Supplementary Note: Sequential single-residue replacements in a designed minibinder against a chemoreceptor zinc-binding domain-containing protein

Target, a chemoreceptor zinc-binding domain-containing protein from Pseudomonadota (possibly one domain of a longer chain): MVHTHTAHDPVLDHSRRMTKEEALRQVRLAKSSHIRWRAYVQAMVAGLKIEEKRAPIHHKECDFGHWFYNDGFRAFGHWQIYQDVEYSHELLHAVYQLVFNACGNGEQARAAALAEQLVGISHSLLEAIALLEEEMQASSQELF
Starting design, an 88-residue minibinder: MSRKEKLLEIIKEALVEFAESKDPEGRQELIDKFFDRIDEVIENGDPDSDDLDADDLLNFFVKLAVKVRRSKDALENFKNVLVNEILQ

Backbone model:
């Protein structure tokens, strides 16, 4: 990749490629978005009124998903660890749908039990994100 | 001002307003207001800054909000939050 001049002809150079540093930045953003989303899910289970915008149900609608299923997927979707992150994230949202329904039905004990499963999946997702980050760090820019 | 500093200011303001609140619905309205401000700070912040501290402060605020929302006594809730969540 040629970054030599400027930051520079950004429309053309950035539309289909990203630097290693930008990819790592986006993964850190995605991780932060997930932790925030999880905090709101746990708040909802604890009895706070949480608007859907803070904890979106559909996996493509959360802040994590906006980058992950678009620009990130185009760049890294062929990586096995990226597919592992994708699987964990979709499973997470599937379980969240069950938590959301249980909360809406007043089934507090069931919602709490499902939320514990969701936290477990969240830990697996964060481990997969860490492995993705390590693979990005170890790779050469020429693989983008 | 960093994301951490902005979130600390939000938390300080929230503690005062929670202590002055009189009923659970008023507290829920305050919680929603502060969630909006927290979301704005996180969404507009630089992810290359000290974001671990920002995530910790969000989690702290959630714990605060749950305790405040469940409490029937605003003054007692304020004291419990300060002792148990801030001063530990």

The structures and the binding outcomes in this note all come from a computational prediction model; none was measured.

The target site is a helical surface with a short loop. Its helices supply several arginines (R25, R28, R36, R54), the aromatic Y40, and small or greasy residues such as I35, A39, A43 and A46; the loop adds L48, K49 and I50. The starting binder meets it with helix 2, helix 3 and the loop between them. On helix 2, binder D36, D39 and E43 face target arginines, while F35 sits among Y40, L48, I50 and R54. On the connecting loop, binder P47 and D48 lie near R25 and its neighbors. On helix 3, L58, V62 and V66 cover the small and greasy target residues. Each trial below alters the best design so far.

Trial 1. The replacement is D39S, in the middle of binder helix 2. D39 forms salt bridges with target R36 and R54, hydrogen-bonds to Y40 and rests against its ring. The variant comes out behind in the prediction, so the starting design stays in place. The model does not settle on a reliable placement for S39, so no new contacts can be read. A likely reason is charge: serine is polar but neutral, and cannot form a salt bridge with either arginine.

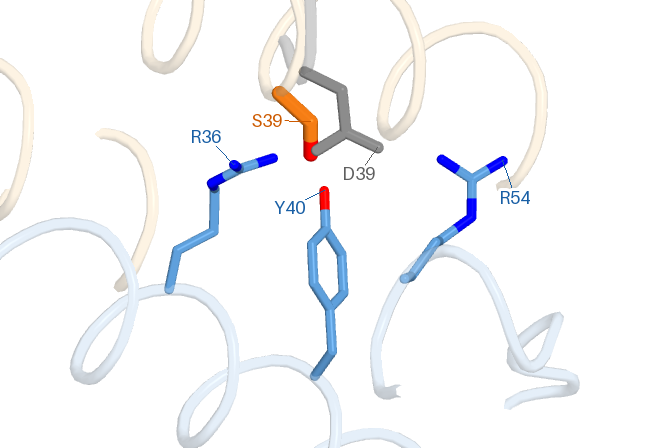
Close-up of D39S, with the variant laid onto the earlier design's pose, showing target R36, Y40 and R54; the old side chain is gray, the new one orange and the target's residues blue. Each close-up shows one of several predicted models, with close polar atoms joined by dashes; the text goes by what most predictions agree on, which may be fewer bonds.

Trial 2. The replacement is E43N, near the end of binder helix 2. E43 forms a salt bridge with target R36, but its negative charge also lies close to that of target D63. Predicted affinity is essentially unchanged, and the replacement is not carried forward. N43 hydrogen-bonds to R36, and binder V62 now also packs against target A39. Keeping a polar contact with R36 may be what limits the cost of losing the charge.

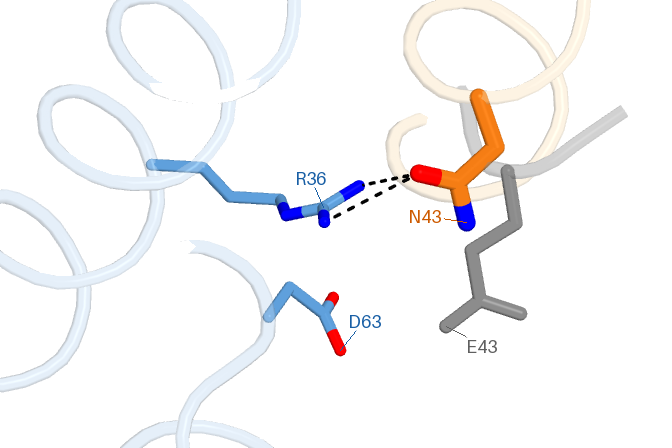
Close-up of E43N, showing target R36 and D63.

Trial 3. The replacement is A54F, at the start of binder helix 3. A54 has no steady contact with the target. Computed binding goes up by a large margin, and A54F is carried forward. F54 itself makes no steady target contact either. The gains appear elsewhere: binder R3 hydrogen-bonds to target S32, the backbone of D39 hydrogen-bonds to R36, and V62 packs against A39. The large greasy ring may help indirectly, by steadying the binder, but the contacts do not establish this.

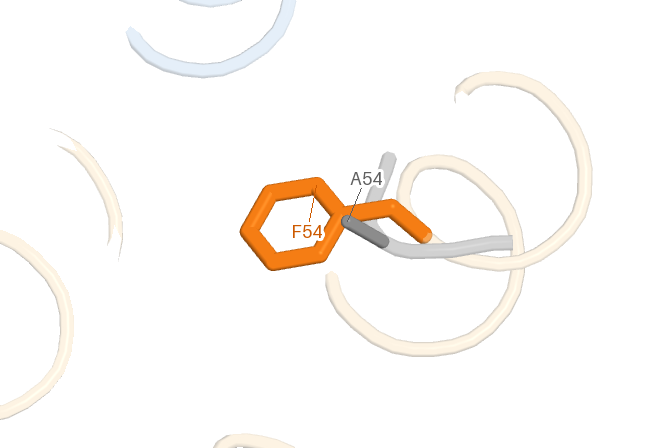
Close-up of A54F, with the old binder laid onto the new pose; no target residue is close enough to be drawn.

Trial 4. The replacement is V66A, in the later part of binder helix 3. V66 packs against target A46 and L48. The variant is expected to enhance affinity, and it becomes the best design so far, now carrying A54F/V66A. A66 keeps its contact with L48 and gives up the one with A46. Since a contact is lost rather than gained, the likelier benefit is a looser fit, with the smaller side chain relieving a tight spot.

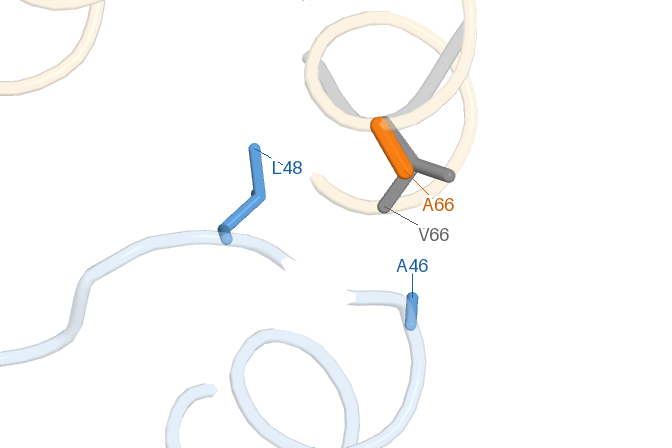
Close-up of V66A, showing target A46 and L48.

Trial 5. The replacement is Q28N, early in binder helix 2. In the current best design, Q28 packs against target K49 on the loop. Predicted binding is much weaker, and Q28 is retained. N28 has no dependable modelled position, so its contacts remain unknown. Asparagine carries the same amide group on a shorter side chain, which may not reach the loop as well.

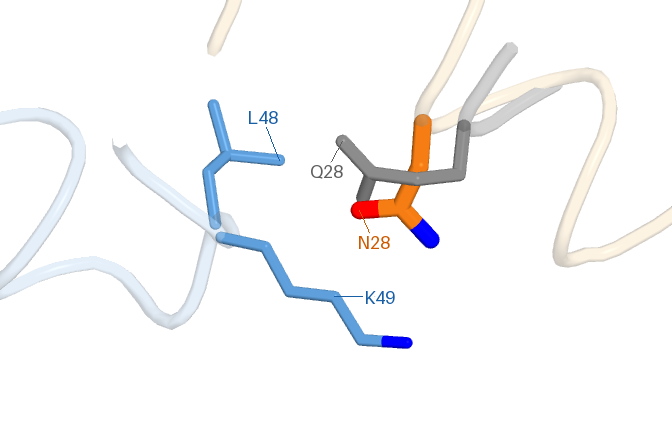
Close-up of Q28N, with the variant laid onto the earlier design's pose, showing target L48 and K49.

Trial 6. The replacement is D56K, near the start of binder helix 3. D56 has no steady contact with the target. Despite the reversal of charge, the prediction shows no meaningful change, and the best design so far stands. K56 makes no steady contact either. The position probably lies too far from the target for its charge to matter much.

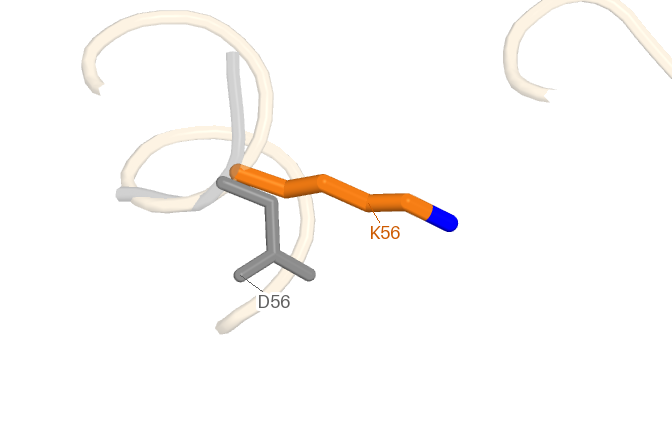
Close-up of D56K; no target residue is close enough to be drawn.

Trial 7. The replacement is A65I, on binder helix 3 beside position 66. A65 only just reaches target L48. The variant falls far behind in the prediction and is set aside. This happens even though I65 packs fully against L48, the backbone of binder F35 hydrogen-bonds to R54, and R69 hydrogen-bonds to the backbone of G47. The added contacts do not explain the loss; the bulk of isoleucine may simply be too much for a close-fitting position.

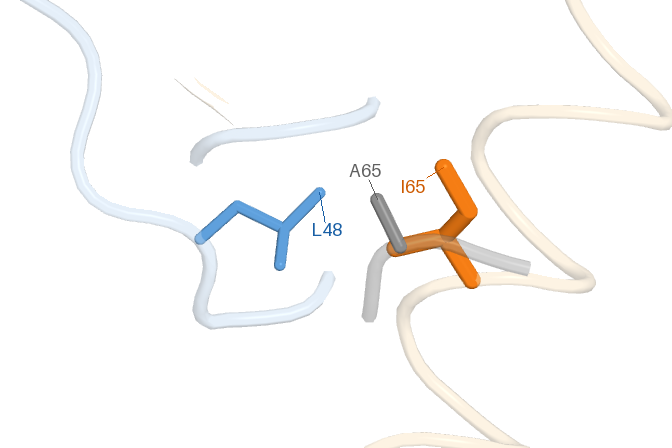
Close-up of A65I, showing target L48.

Trial 8. The replacement is L58M, in the first half of binder helix 3. L58 packs against target I35 and A39. Predicted affinity decreases sharply, and L58 stays. M58 keeps A39 but loses I35, while binder A65 now packs against L48. Methionine is also greasy, so polarity is not the issue; its longer, unbranched side chain may fill the space less well, though the contacts only partly account for so large a drop.

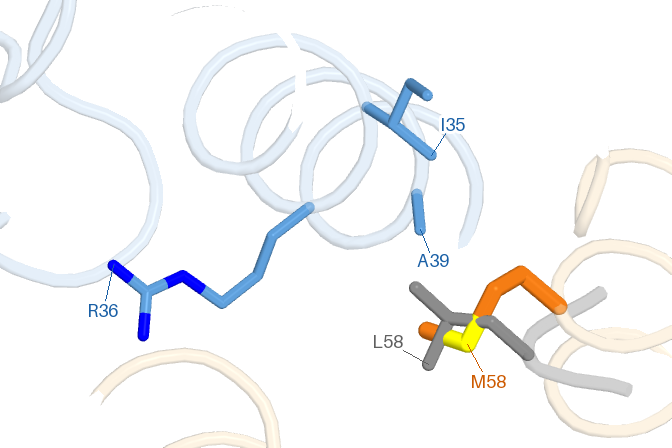
Close-up of L58M, showing target I35, R36 and A39.

Trial 9. The replacement is D48A, on the loop between binder helices 2 and 3. D48 forms a salt bridge with target R28. Computed binding goes down by a wide margin, leaving the best design so far unaltered. A48 makes only slight contact with R28, although binder R69 gains a hydrogen bond to the backbone of G47. The simplest inference is that alanine, having no charge, gives the arginine nothing to pair with.

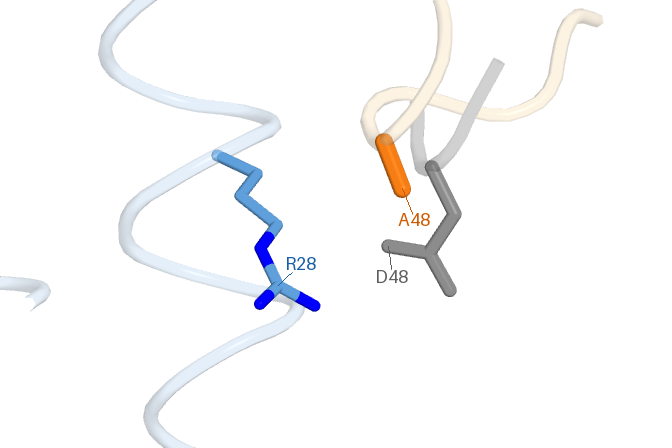
Close-up of D48A, showing target R28.

Trial 10. The replacement is F35Y, on binder helix 2. F35 packs against target Y40, L48, I50 and R54, and its backbone hydrogen-bonds to Y40. The variant is expected to reduce affinity greatly, so F35 remains. Y35 keeps the backbone hydrogen bond and most of the packing but loses L48. Elsewhere, binder A65 now packs against L48, while L58 no longer packs against I35. Tyrosine's extra hydroxyl may be poorly suited to a greasy patch.

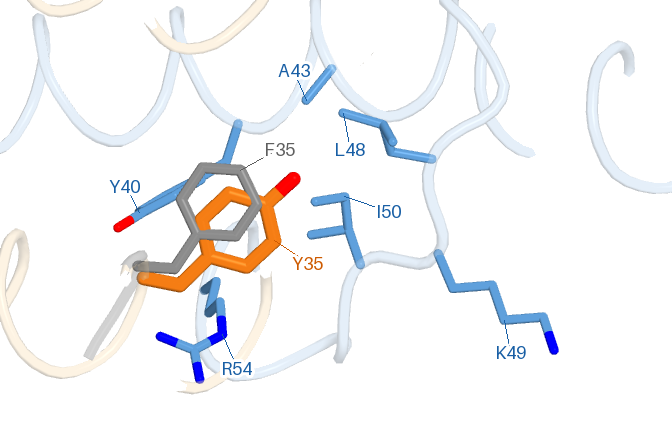
Close-up of F35Y, showing target Y40, A43, L48, K49, I50 and R54.

Trial 11. The replacement is A66M, at the binder helix 3 position altered in trial 4. A66 packs against target L48. The variant comes out far behind in the prediction and is not adopted. M66 cannot be placed with confidence, so its contacts are unknown. Taken with V66A, the result suggests that this position has little room for a larger side chain.

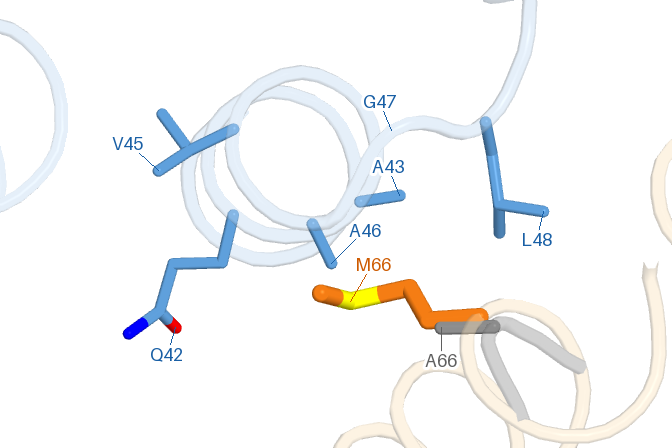
Close-up of A66M, with the variant laid onto the earlier design's pose, showing target Q42, A43, V45, A46, G47 and L48.

Trial 12. The replacement is E43Q, at the binder helix 2 position tested in trial 2. E43 forms its salt bridge with target R36 and lies near the like charge of D63. Predicted binding is far weaker, and E43 is kept. Q43 makes no steady contact with the target. N43 held on to R36 in the earlier background, so losing that partner, rather than losing the charge alone, may be what matters here.

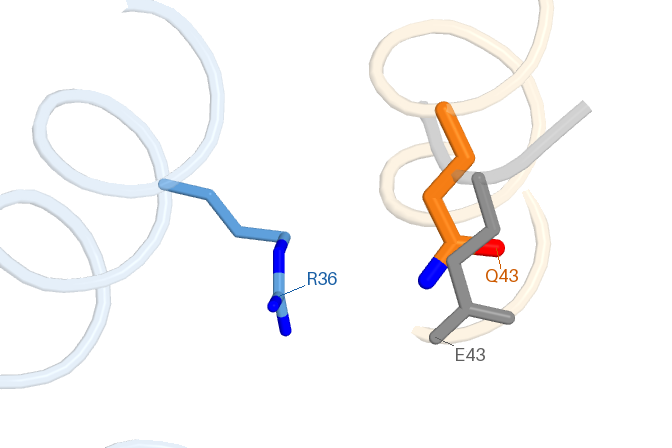
Close-up of E43Q, showing target R36.

Trial 13. The replacement is A65N, at the binder helix 3 position tested in trial 7. A65 makes only marginal contact with target L48. Predicted affinity falls steeply, and alanine stays. N65 hydrogen-bonds to the backbone of A46 and packs against L48, but binder D55 and L58 both lose I35, and V62 loses A39. As with isoleucine, the larger side chain may disturb the close fit of helix 3.

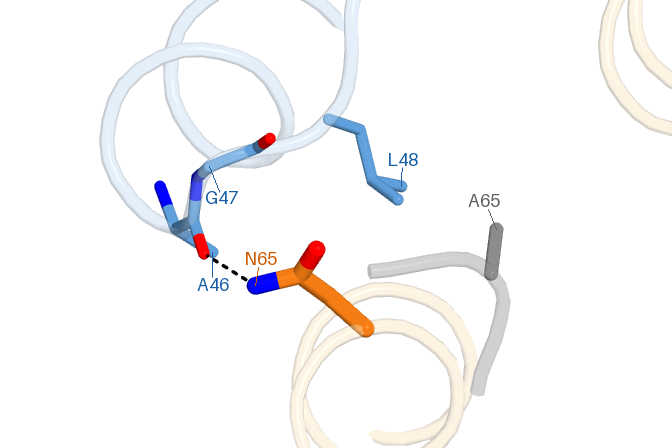
Close-up of A65N, with the old binder laid onto the new pose, showing target A46, G47 and L48.

Trial 14. The replacement is V62P, in the middle of binder helix 3. V62 packs against target A39 and A43. Computed binding drops heavily, and the replacement is rejected. No trustworthy position emerges for P62. Proline tends to disrupt a helix when placed within it, which is a probable cause.

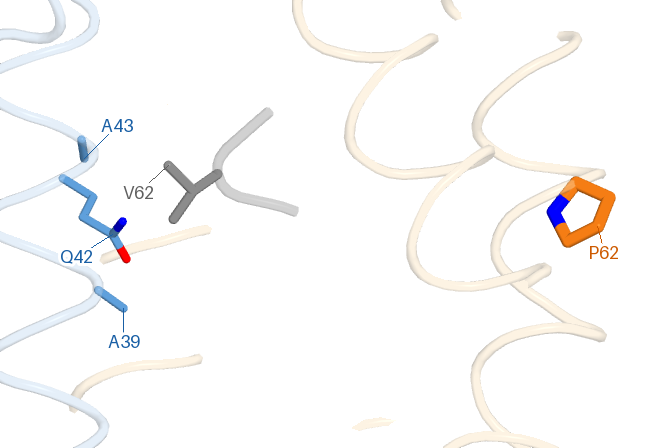
Close-up of V62P, with the variant laid onto the earlier design's pose, showing target A39, Q42 and A43.

Trial 15. The replacement is L58T, at the binder helix 3 position tested in trial 8. L58 packs against target I35 and A39. The variant is predicted to bind much more weakly, and leucine is retained. T58 only grazes A39 and Q42. Binder D39 now packs against R36 and D46 forms a salt bridge with R25, but D32 comes near the like charge of target E51. Threonine is smaller and more polar than leucine, so it probably covers this greasy patch poorly.

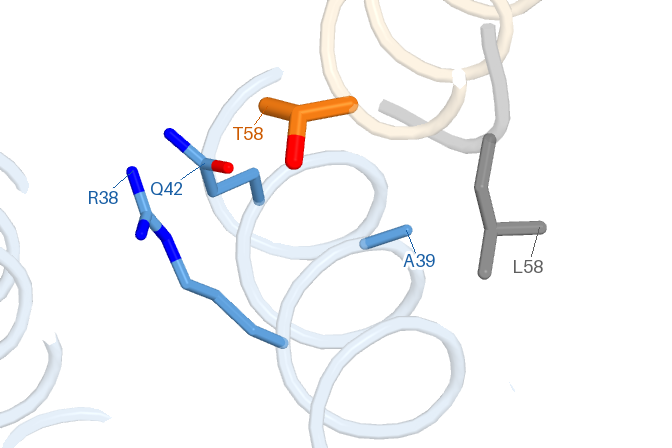
Close-up of L58T, with the old binder laid onto the new pose, showing target R38, A39 and Q42.

Trial 16. The replacement is I38V, on binder helix 2. I38 lies at the edge of contact with target Y40. The variant comes out ahead in the prediction and is carried forward. V38 touches Y40 just as lightly. Elsewhere, binder F54 now packs against I35, and L58 packs against R36 instead of I35. The slightly smaller side chain may let the helices settle differently, but its own contacts do not explain the gain.

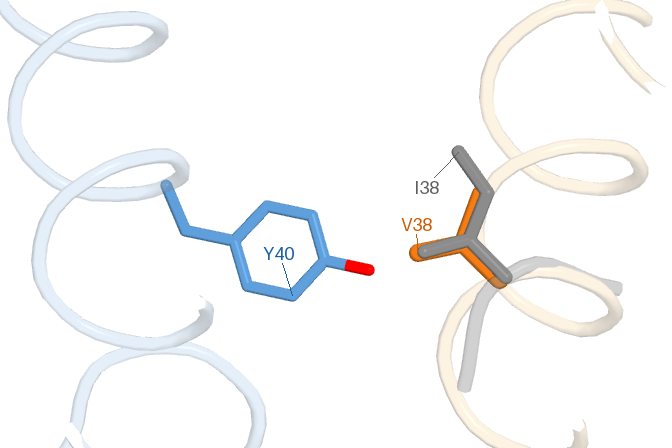
Close-up of I38V, showing target Y40.

The overall best design is the one reached in trial 16, which carries A54F/V66A/I38V and is predicted to bind far more strongly than the starting design.

Final design: MSRKEKLLEIIKEALVEFAESKDPEGRQELIDKFFDRVDEVIENGDPDSDDLDFDDLLNFFVKLAAKVRRSKDALENFKNVLVNEILQ

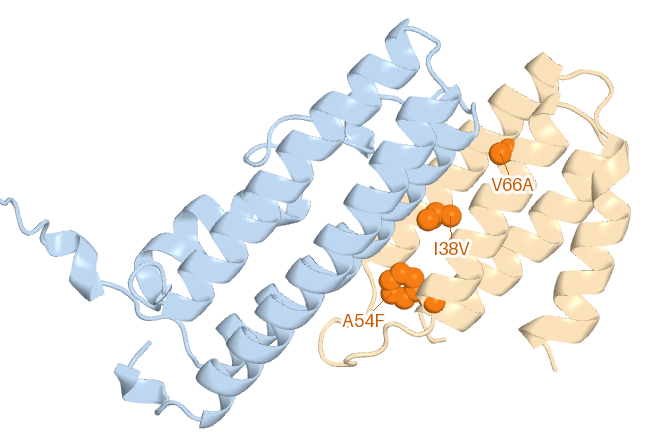
The whole final complex, with the target in pale blue, the binder in pale orange and the side chains that differ from the start as orange spheres.

What this target wants from a binder, as far as the predictions show, is acidic side chains for its arginines and a closely fitted greasy surface between them. On helix 2, they favor aspartate at 39, facing R36, R54 and Y40, and a side chain at 43 that holds R36: glutamate does so, asparagine did in the starting background, and glutamine did not. Phenylalanine is preferred to tyrosine at 35, and glutamine to asparagine at 28, by the K49 loop. Aspartate at 48 is favored over alanine, although its pairing with R28 is not among the final design's main contacts, so its role is less certain.

On helix 3, the predictions favor leucine at 58 over methionine or threonine, and alanine at 65 and 66, beside L48, where every larger side chain tried does worse. Proline at 62 is best avoided. Phenylalanine at 54 and valine at 38 each help when introduced alone, but mostly without direct contacts that explain why. Position 56 appears free to vary. The broader caution is that an added contact is no guarantee of stronger predicted binding: both larger residues at 65 gain contacts and still fall far behind.